The target is excisionase from Lactobacillales.

Target sequence: MQIEIKEKVDTGIWYRQISLTELFVGLSLATIKKYTTEMENLPQFQKGVLKPGHSITLVNYDTFLKFLVWKEENKYRR

Starting nanobody, numbered sequentially like the target: QVQLQESGGGSVQAGGSLRLSCVASGSISSIIFMDWYRQAPGKQRELVAGINSSGGTNYGDFVKGRFTISRDNAKNTVYLQMDSLKPEDTAVYYCAALVLLNRLAFILYWGHGTQVTVSS

Computed backbone of the complex, before any changes:
Amino acid sequence: MQIEIKEKVDTGIWYRQISLTELFVGLSLATIKKYTTEMENLPQFQKGVLKPGHSITLVNYDTFLKFLVWKEENKYRR
Amino acid sequence: QVQLQESGGGSVQAGGSLRLSCVASGSISSIIFMDWYRQAPGKQRELVAGINSSGGTNYGDFVKGRFTISRDNAKNTVYLQMDSLKPEDTAVYYCAALVLLNRLAFILYWGHGTQVTVSS
Repeated sequence: MQIEIKEKVDTGIWYRQISLTELFVGLSLATIKKYTTEMENLPQFQKGVLKPGHSITLVNYDTFLKFLVWKEENKYRR
Repeated sequence: QVQLQESGGGSVQAGGSLRLSCVASGSISSIIFMDWYRQAPGKQRELVAGINSSGGTNYGDFVKGRFTISRDNAKNTVYLQMDSLKPEDTAVYYCAALVLLNRLAFILYWGHGTQVTVSS
């Protein structure tokens, strides 16, 4: 019986970091790289960052959106 | 639109070898990378090896020359030769294909995985 990856695989659409600057006008490449590093250090977001080799970093669109929402919500938390 | 089927997993003693295969079908001309990932229980999925359409390869740091990825274009098959296996190599190994969807976007397709178990 084959085992599927269920809870640790984000499927869907992935983008290079530079491409996210075209989708999120107002986020610089530097900010996106910073956010990607933050995502890699958080268990709930790290699966949305893949480094398939060849000097490429891919970011899952849905996970990145969830990270942005999470970050905005935590901006005002005490 | 891309289907991937792994085979070749199993149980082996430490120091042994296994050869994994991944057969691709469907819209295979759009694949830009084919990779092997692995995931052990409670751990993050990690890149084992990858091969691009030009034959360029890359490996995860933990491989240290023990594994070799190769491709047979006539059979649309990617292989992972795993030698000098260690108990810490025990995991489910997944074949993945990265497909360029448009100028900006990629889609990642996954196989169902094949179990590799290495006994000490």

All structures and outcomes below are computed rather than measured, and real binding may differ.

## Mutant 1

Asn58Gln/Leu104Gln is predicted to bind far more weakly than the starting design, which remains the incumbent, or best design so far. In the incumbent, Asn58 of CDR2 touches target Gly53 and His54, while Leu104 of CDR3 rests against target Tyr15, Ser19 and Glu22. The mutant has no reliable pose. Putting a polar amide in place of leucine may be costly, but the two changes cannot be separated.

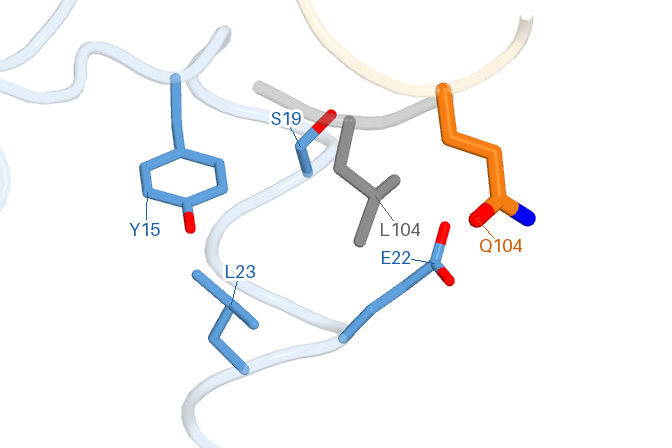
Leu104Gln overlaid on the earlier pose near target Tyr15, Ser19 and Glu22, with the old side chain gray, the new one orange and target residues blue. Here and below, any dashes link polar atoms that lie close in one sampled model; only those that persist from model to model count as bonds in the text.

## Mutant 2

With Ser54Asp/Leu108Ser, predicted affinity increases, and both changes are kept. CDR2 position 54 makes no consistent target contact before or after. In CDR3, Leu108 only leans on target Trp14, whereas serine also hydrogen-bonds to it and forms a backbone-to-backbone hydrogen bond with target Gly12. Binder Leu98 gains contact with target Pro52, while binder Phe106 stops resting on Trp14. A small polar residue plausibly lets the chains approach more closely, although Ser108 is not tested apart from Asp54.

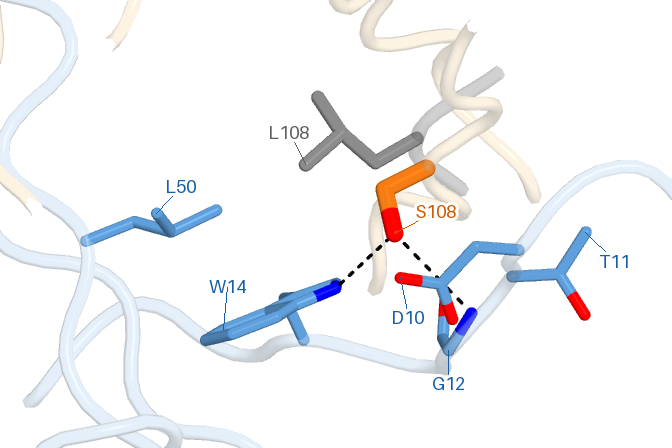
Leu108Ser beside target Gly12, Trp14 and Leu50.

## Mutant 3

Asp35Phe/Leu104Met is a poorer predicted binder than the incumbent. At CDR1 position 35, phenylalanine keeps the aspartate's contact with target Pro52 and also reaches target Leu50. Methionine, flexible and hydrophobic, retains all the partners of Leu104. The contacts do not explain the decline, and either change could be responsible.

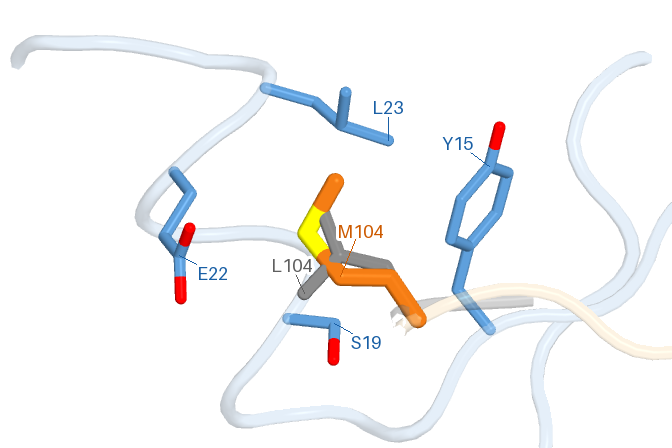
Leu104Met with target Tyr15, Ser19 and Glu22.

## Mutant 4

Leu104Gly is far less likely to bind, by the model. Glycine removes the side chain that lies against target Tyr15, Ser19 and Glu22, and the complex can no longer be placed with confidence. This single change suggests that Leu104 is an anchor, though added flexibility in CDR3 may contribute to the loss.

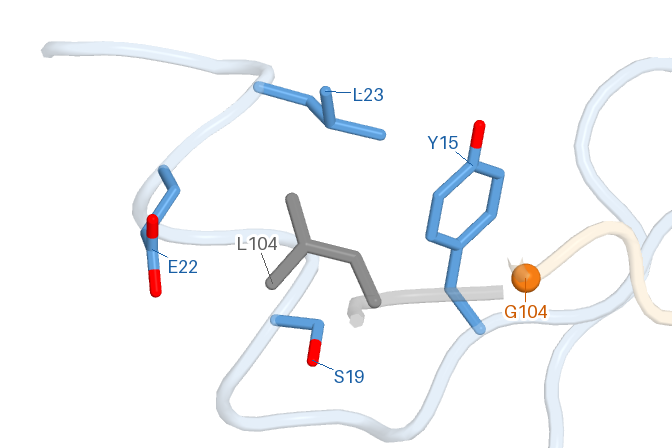
Leu104Gly superposed on the earlier pose, by target Tyr15, Ser19 and Glu22.

## Mutant 5

Predicted affinity decreases sharply with Leu98Pro/Phe106Met. Both positions lie in CDR3: Leu98 contacts target Pro52 and Leu58, and Phe106 lies against target Arg16 and Leu58 while its backbone bonds to that of target Trp14. No dependable pose emerges. Proline could distort the base of the loop, and methionine lacks the flat aromatic face, so either might be to blame.

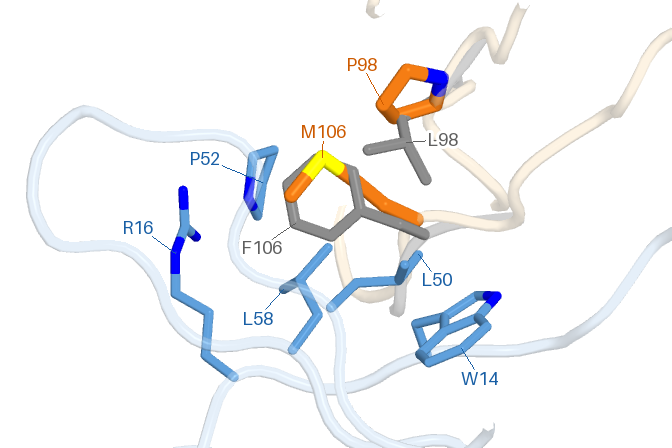
Leu98Pro/Phe106Met on the earlier pose, near target Trp14, Arg16, Pro52 and Leu58.

## Mutant 6

Asn58Asp is expected to be a stronger binder and becomes the incumbent. By now Asn58 touches only target Gly53; aspartate also contacts target His54 and hydrogen-bonds to its backbone. The two side chains are similar in size, but a carboxylate is the stronger hydrogen-bond acceptor and probably suits this target loop better. The gain comes despite binder Leu101 losing contact with target Ile13.

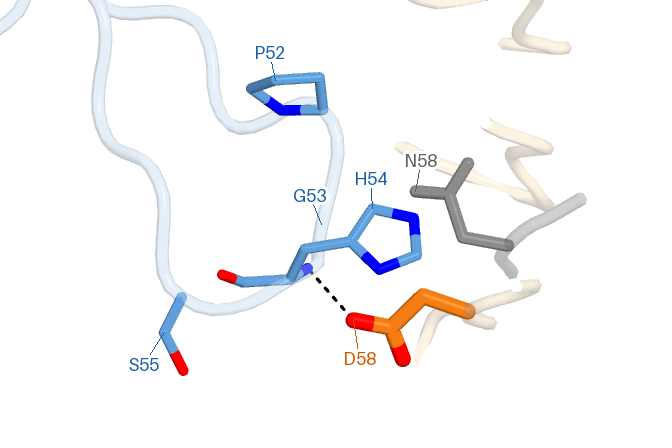
Asn58Asp next to target Gly53 and His54.

## Mutant 7

Leu104Ser is predicted to bind much more weakly. Serine still touches target Tyr15 but no longer reaches Ser19 or Glu22. It appears too short and polar to cover the surface that leucine occupies.

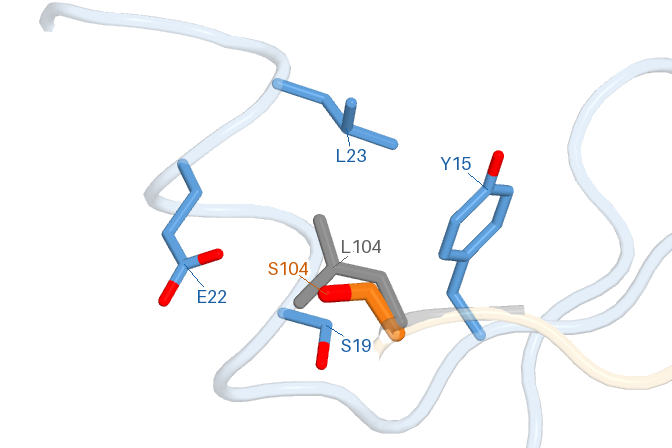
Leu104Ser facing target Tyr15, Ser19 and Glu22.

## Mutant 8

Ile32Val/Asn52Thr is more likely to bind, by the model, and both changes are carried forward. Neither isoleucine nor valine at CDR1 position 32 holds a stable target contact. In CDR2, Asn52 only grazes target His54, whereas threonine sits against it. Its branched, methyl-bearing side chain may fit the histidine better, but an indirect effect of Val32 cannot be excluded.

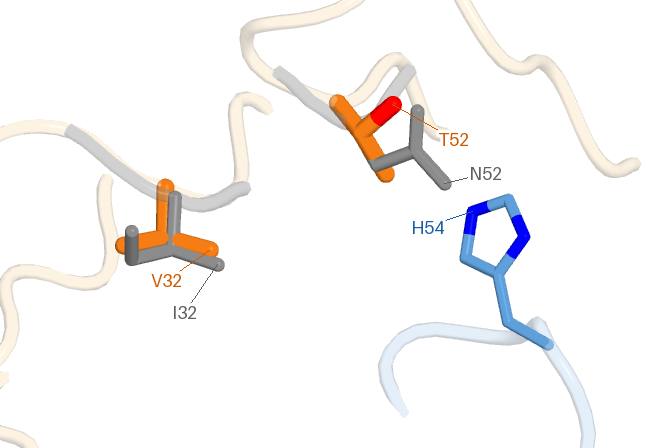
Ile32Val/Asn52Thr with target His54.

## Mutant 9

Gly56Ser/Leu104Gly is expected to be a far weaker binder. Gly56 of CDR2 only skims target His54 in the incumbent, and the mutant yields no trustworthy pose. Removing the Leu104 side chain is already very damaging in mutant 4, so this result says little about Ser56.

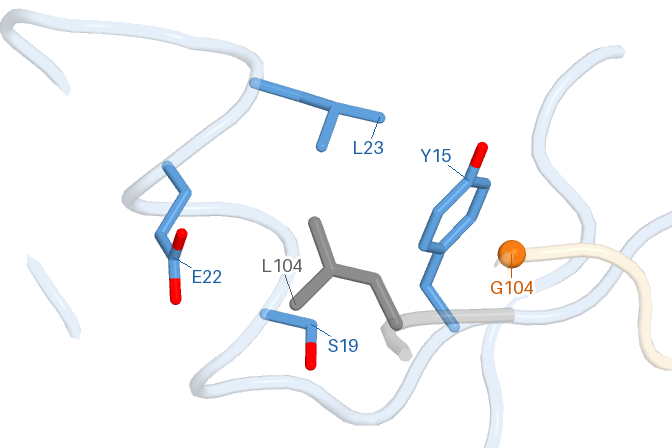
Leu104Gly mapped onto the earlier pose, near target Tyr15, Ser19 and Glu22.

## Mutant 10

For Leu104Phe/Ser108Asp, predicted affinity decreases greatly. The changes replace both the leucine on target Tyr15 and the serine bonded to target Gly12 and Trp14, and the resulting pose is uncertain. A rigid ring may fit poorly at 104, or a charge may be unwelcome beside Trp14; the pair does not distinguish these explanations.

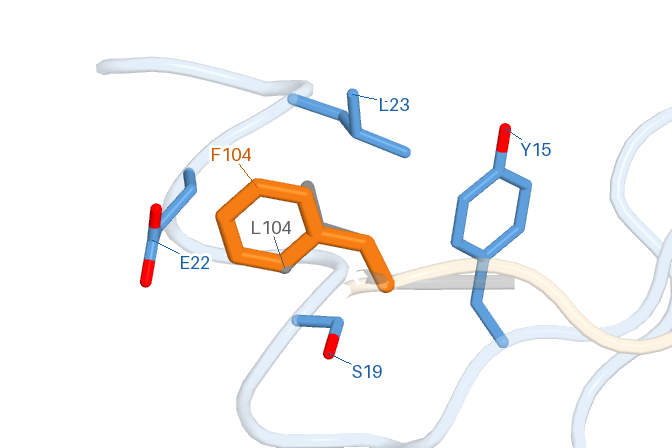
Leu104Phe beside target Tyr15, Ser19 and Glu22.

## Mutant 11

Thr57Ile/Phe106Arg is a much poorer predicted binder. Thr57 of CDR2 has only a glancing contact with target His54, whereas Phe106 rests on target Leu58 and pairs its backbone with Trp14. The mutant has no well-defined pose. Arginine would bring a positive charge near hydrophobic Leu58 and the like-charged target Arg16, making it the likelier cause, though it is not tested alone.

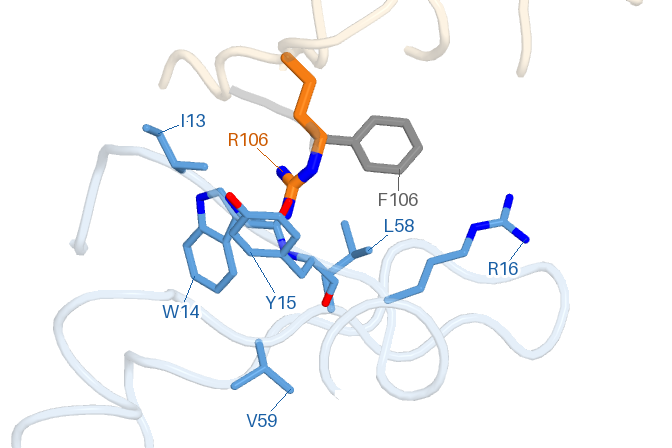
Phe106Arg laid over the earlier pose, near target Trp14, Arg16 and Leu58.

## Mutant 12

Asp58Asn/Phe106Tyr is less likely to bind, by the model. The restored asparagine loses the hydrogen bond to the backbone of target His54 and only brushes that loop, while binder Phe33 also loses His54. Tyr106 keeps the phenylalanine's contacts and adds a hydrogen bond to target Arg16. Framework Arg45 gains a salt bridge to target Asp10, which framework Trp110 now touches too. Given mutant 6, the loss of Asp58 probably outweighs these additions.

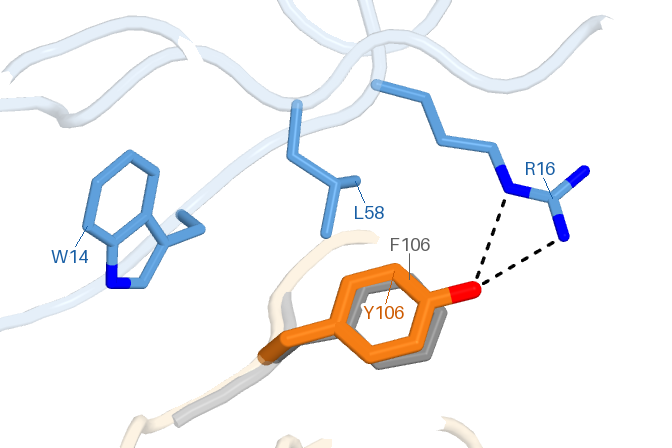
Phe106Tyr among target Trp14, Arg16 and Leu58.

## Mutant 13

Leu104Gly/Ala105Gly is predicted to bind far more weakly. Both CDR3 side chains normally touch target Tyr15, and without them no convincing pose is found. Consecutive glycines probably loosen the loop as well, but the effect of losing Leu104 masks any contribution from Ala105.

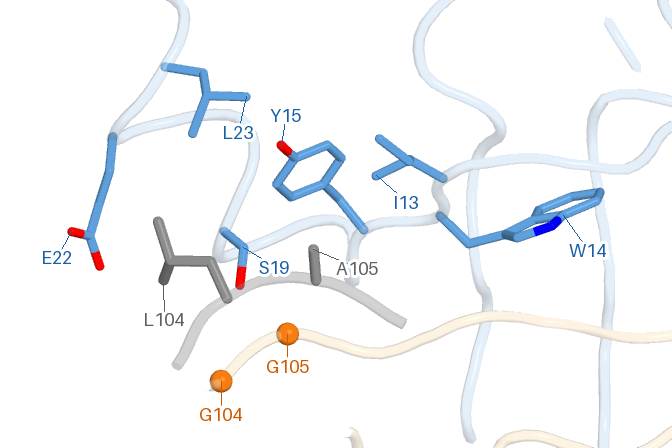
Leu104Gly/Ala105Gly set on the earlier pose, near target Tyr15, Ser19 and Glu22.

## Mutant 14

Leu104Lys brings a large decrease in predicted affinity. Lysine still contacts target Tyr15 and Ser19 and even forms a salt bridge with Glu22, so the contacts alone do not account for the loss. Presumably an exposed ion pair cannot replace the burial of leucine's branched hydrophobic side chain, particularly as binder Arg103 already pairs with Glu22.

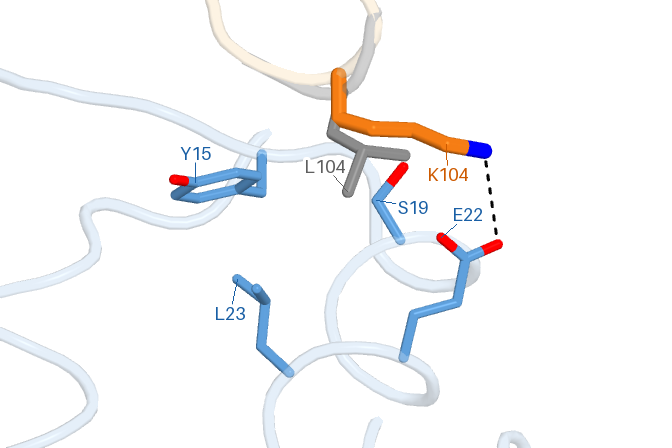
Leu104Lys alongside target Tyr15, Ser19 and Glu22.

## Mutant 15

Phe106Tyr/Ser108Phe is expected to be a weaker binder. Tyr106 retains the backbone bond and the contact with target Leu58, and also lies against target Trp14 and Arg16. Phe108 touches target Trp14, Leu50 and Leu58 but loses the serine's hydrogen bonds. Meanwhile, framework Tyr37 loses target Leu50, and binder Leu98 loses target Leu50 and Pro52. The new ring at 108 seems to displace existing contacts as it makes its own.

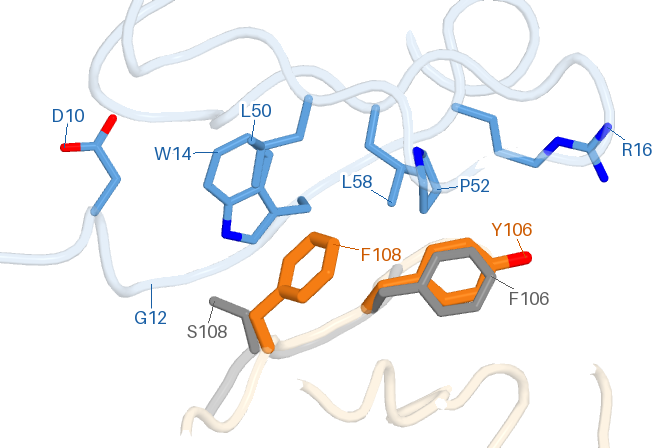
Phe106Tyr/Ser108Phe with target Trp14, Arg16, Leu50 and Leu58.

## Mutant 16

Ser108Pro is a poorer predicted binder. Proline stays against target Trp14 but forms neither the hydrogen bond to it nor the backbone bond to Gly12, consistent with its lack of a hydroxyl and a backbone NH. Binder Phe106 gains target Arg16, while binder Leu98 loses target Leu50. This single change supports the value of the serine's hydrogen bonds.

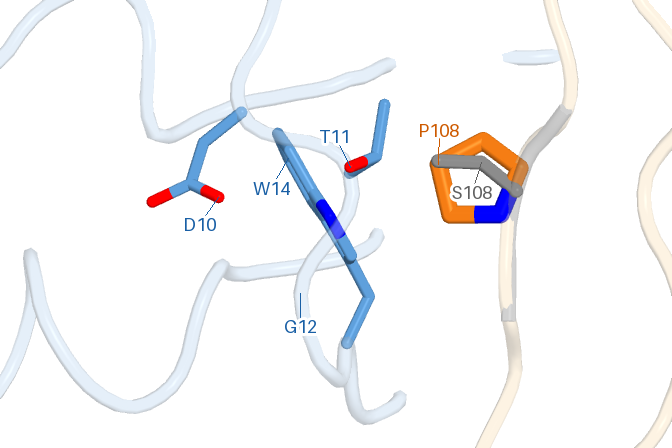
Ser108Pro near target Gly12 and Trp14.

## Mutant 17

With Gly56Ser/Ser108Phe, predicted affinity decreases. Serine at 56, like glycine, scarcely meets target His54. Phe108 again exchanges hydrogen bonds for contact with target Leu50 and Leu58, and binder Tyr37 and Leu98 lose the same partners as in mutant 15, although binder Phe106 gains target Arg16. The recurrence with a different second change points to crowding by Phe108.

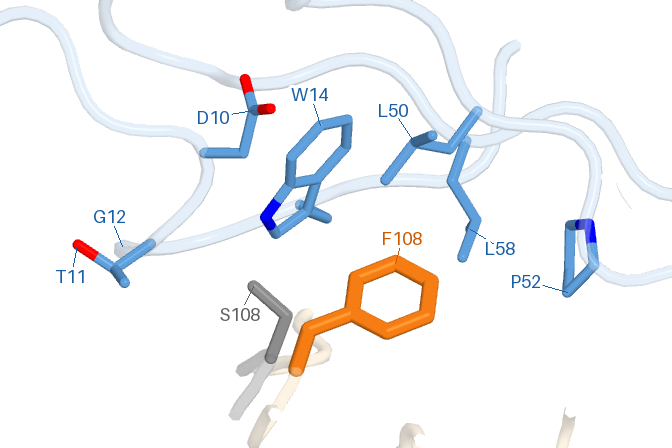
Ser108Phe among target Gly12, Trp14, Leu50 and Leu58.

## Mutant 18

Leu104Gly/Ser108Pro is much less likely to bind, by the model. Gly104 makes a backbone-to-backbone hydrogen bond with target Arg16 but gives up Tyr15, Ser19 and Glu22, while Pro108 merely rests on target Trp14. Each change is unfavorable alone, and the new bond does not appear to compensate.

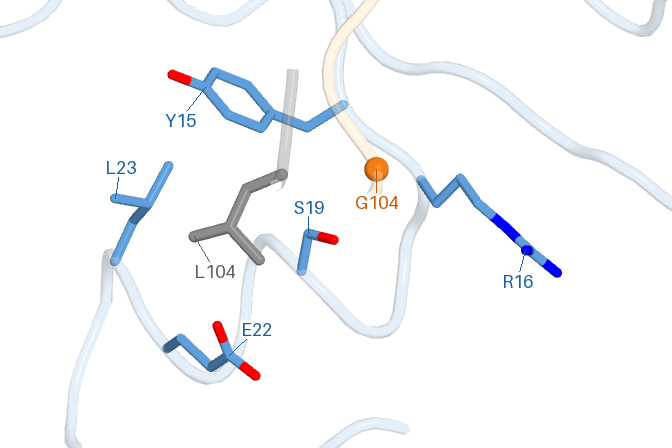
Leu104Gly with target Tyr15, Arg16, Ser19 and Glu22.

## What the predictions favor

The best design is mutant 8, which carries Ile32Val/Asn52Thr/Ser54Asp/Asn58Asp/Leu108Ser. It is predicted to bind far more tightly than the starting design, with moderate confidence in the modelled interface.

Final sequence: QVQLQESGGGSVQAGGSLRLSCVASGSISSIVFMDWYRQAPGKQRELVAGITSDGGTDYGDFVKGRFTISRDNAKNTVYLQMDSLKPEDTAVYYCAALVLLNRLAFISYWGHGTQVTVSS

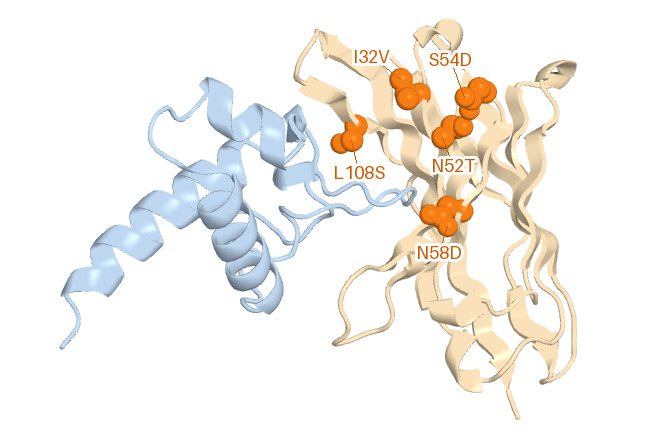
The final complex, with the target pale blue, the binder pale orange and side chains that differ from the start as orange spheres.

In CDR3, the predictions favor a medium-sized aliphatic side chain at 104, covering target Tyr15, Ser19 and Glu22. No replacement improves on leucine, and the mutant containing methionine suffers least. Position 108 suits a small polar residue, serine, that hydrogen-bonds with the target at Gly12 and Trp14. Phe106 and Leu98 supply hydrophobic contact with target Leu58 and are best retained, although they are only ever changed alongside other residues.

Around target Pro52 to His54, the predictions favor a short acidic side chain at binder position 58 and, less certainly, threonine at 52. Binder Phe33, Tyr37, Leu47 and Trp110 add nonpolar contacts along target Leu50 to Ile56, and binder Arg103 pairs with target Glu22, but these residues are never varied.

The changes to avoid are tiny, polar or charged residues at 104, proline or a bulky ring at 108, and probably nonaromatic residues at 106. A new salt bridge or an extra contact is unlikely to raise predicted affinity if it costs the leucine anchor or the hydrogen bonds to the target's backbone.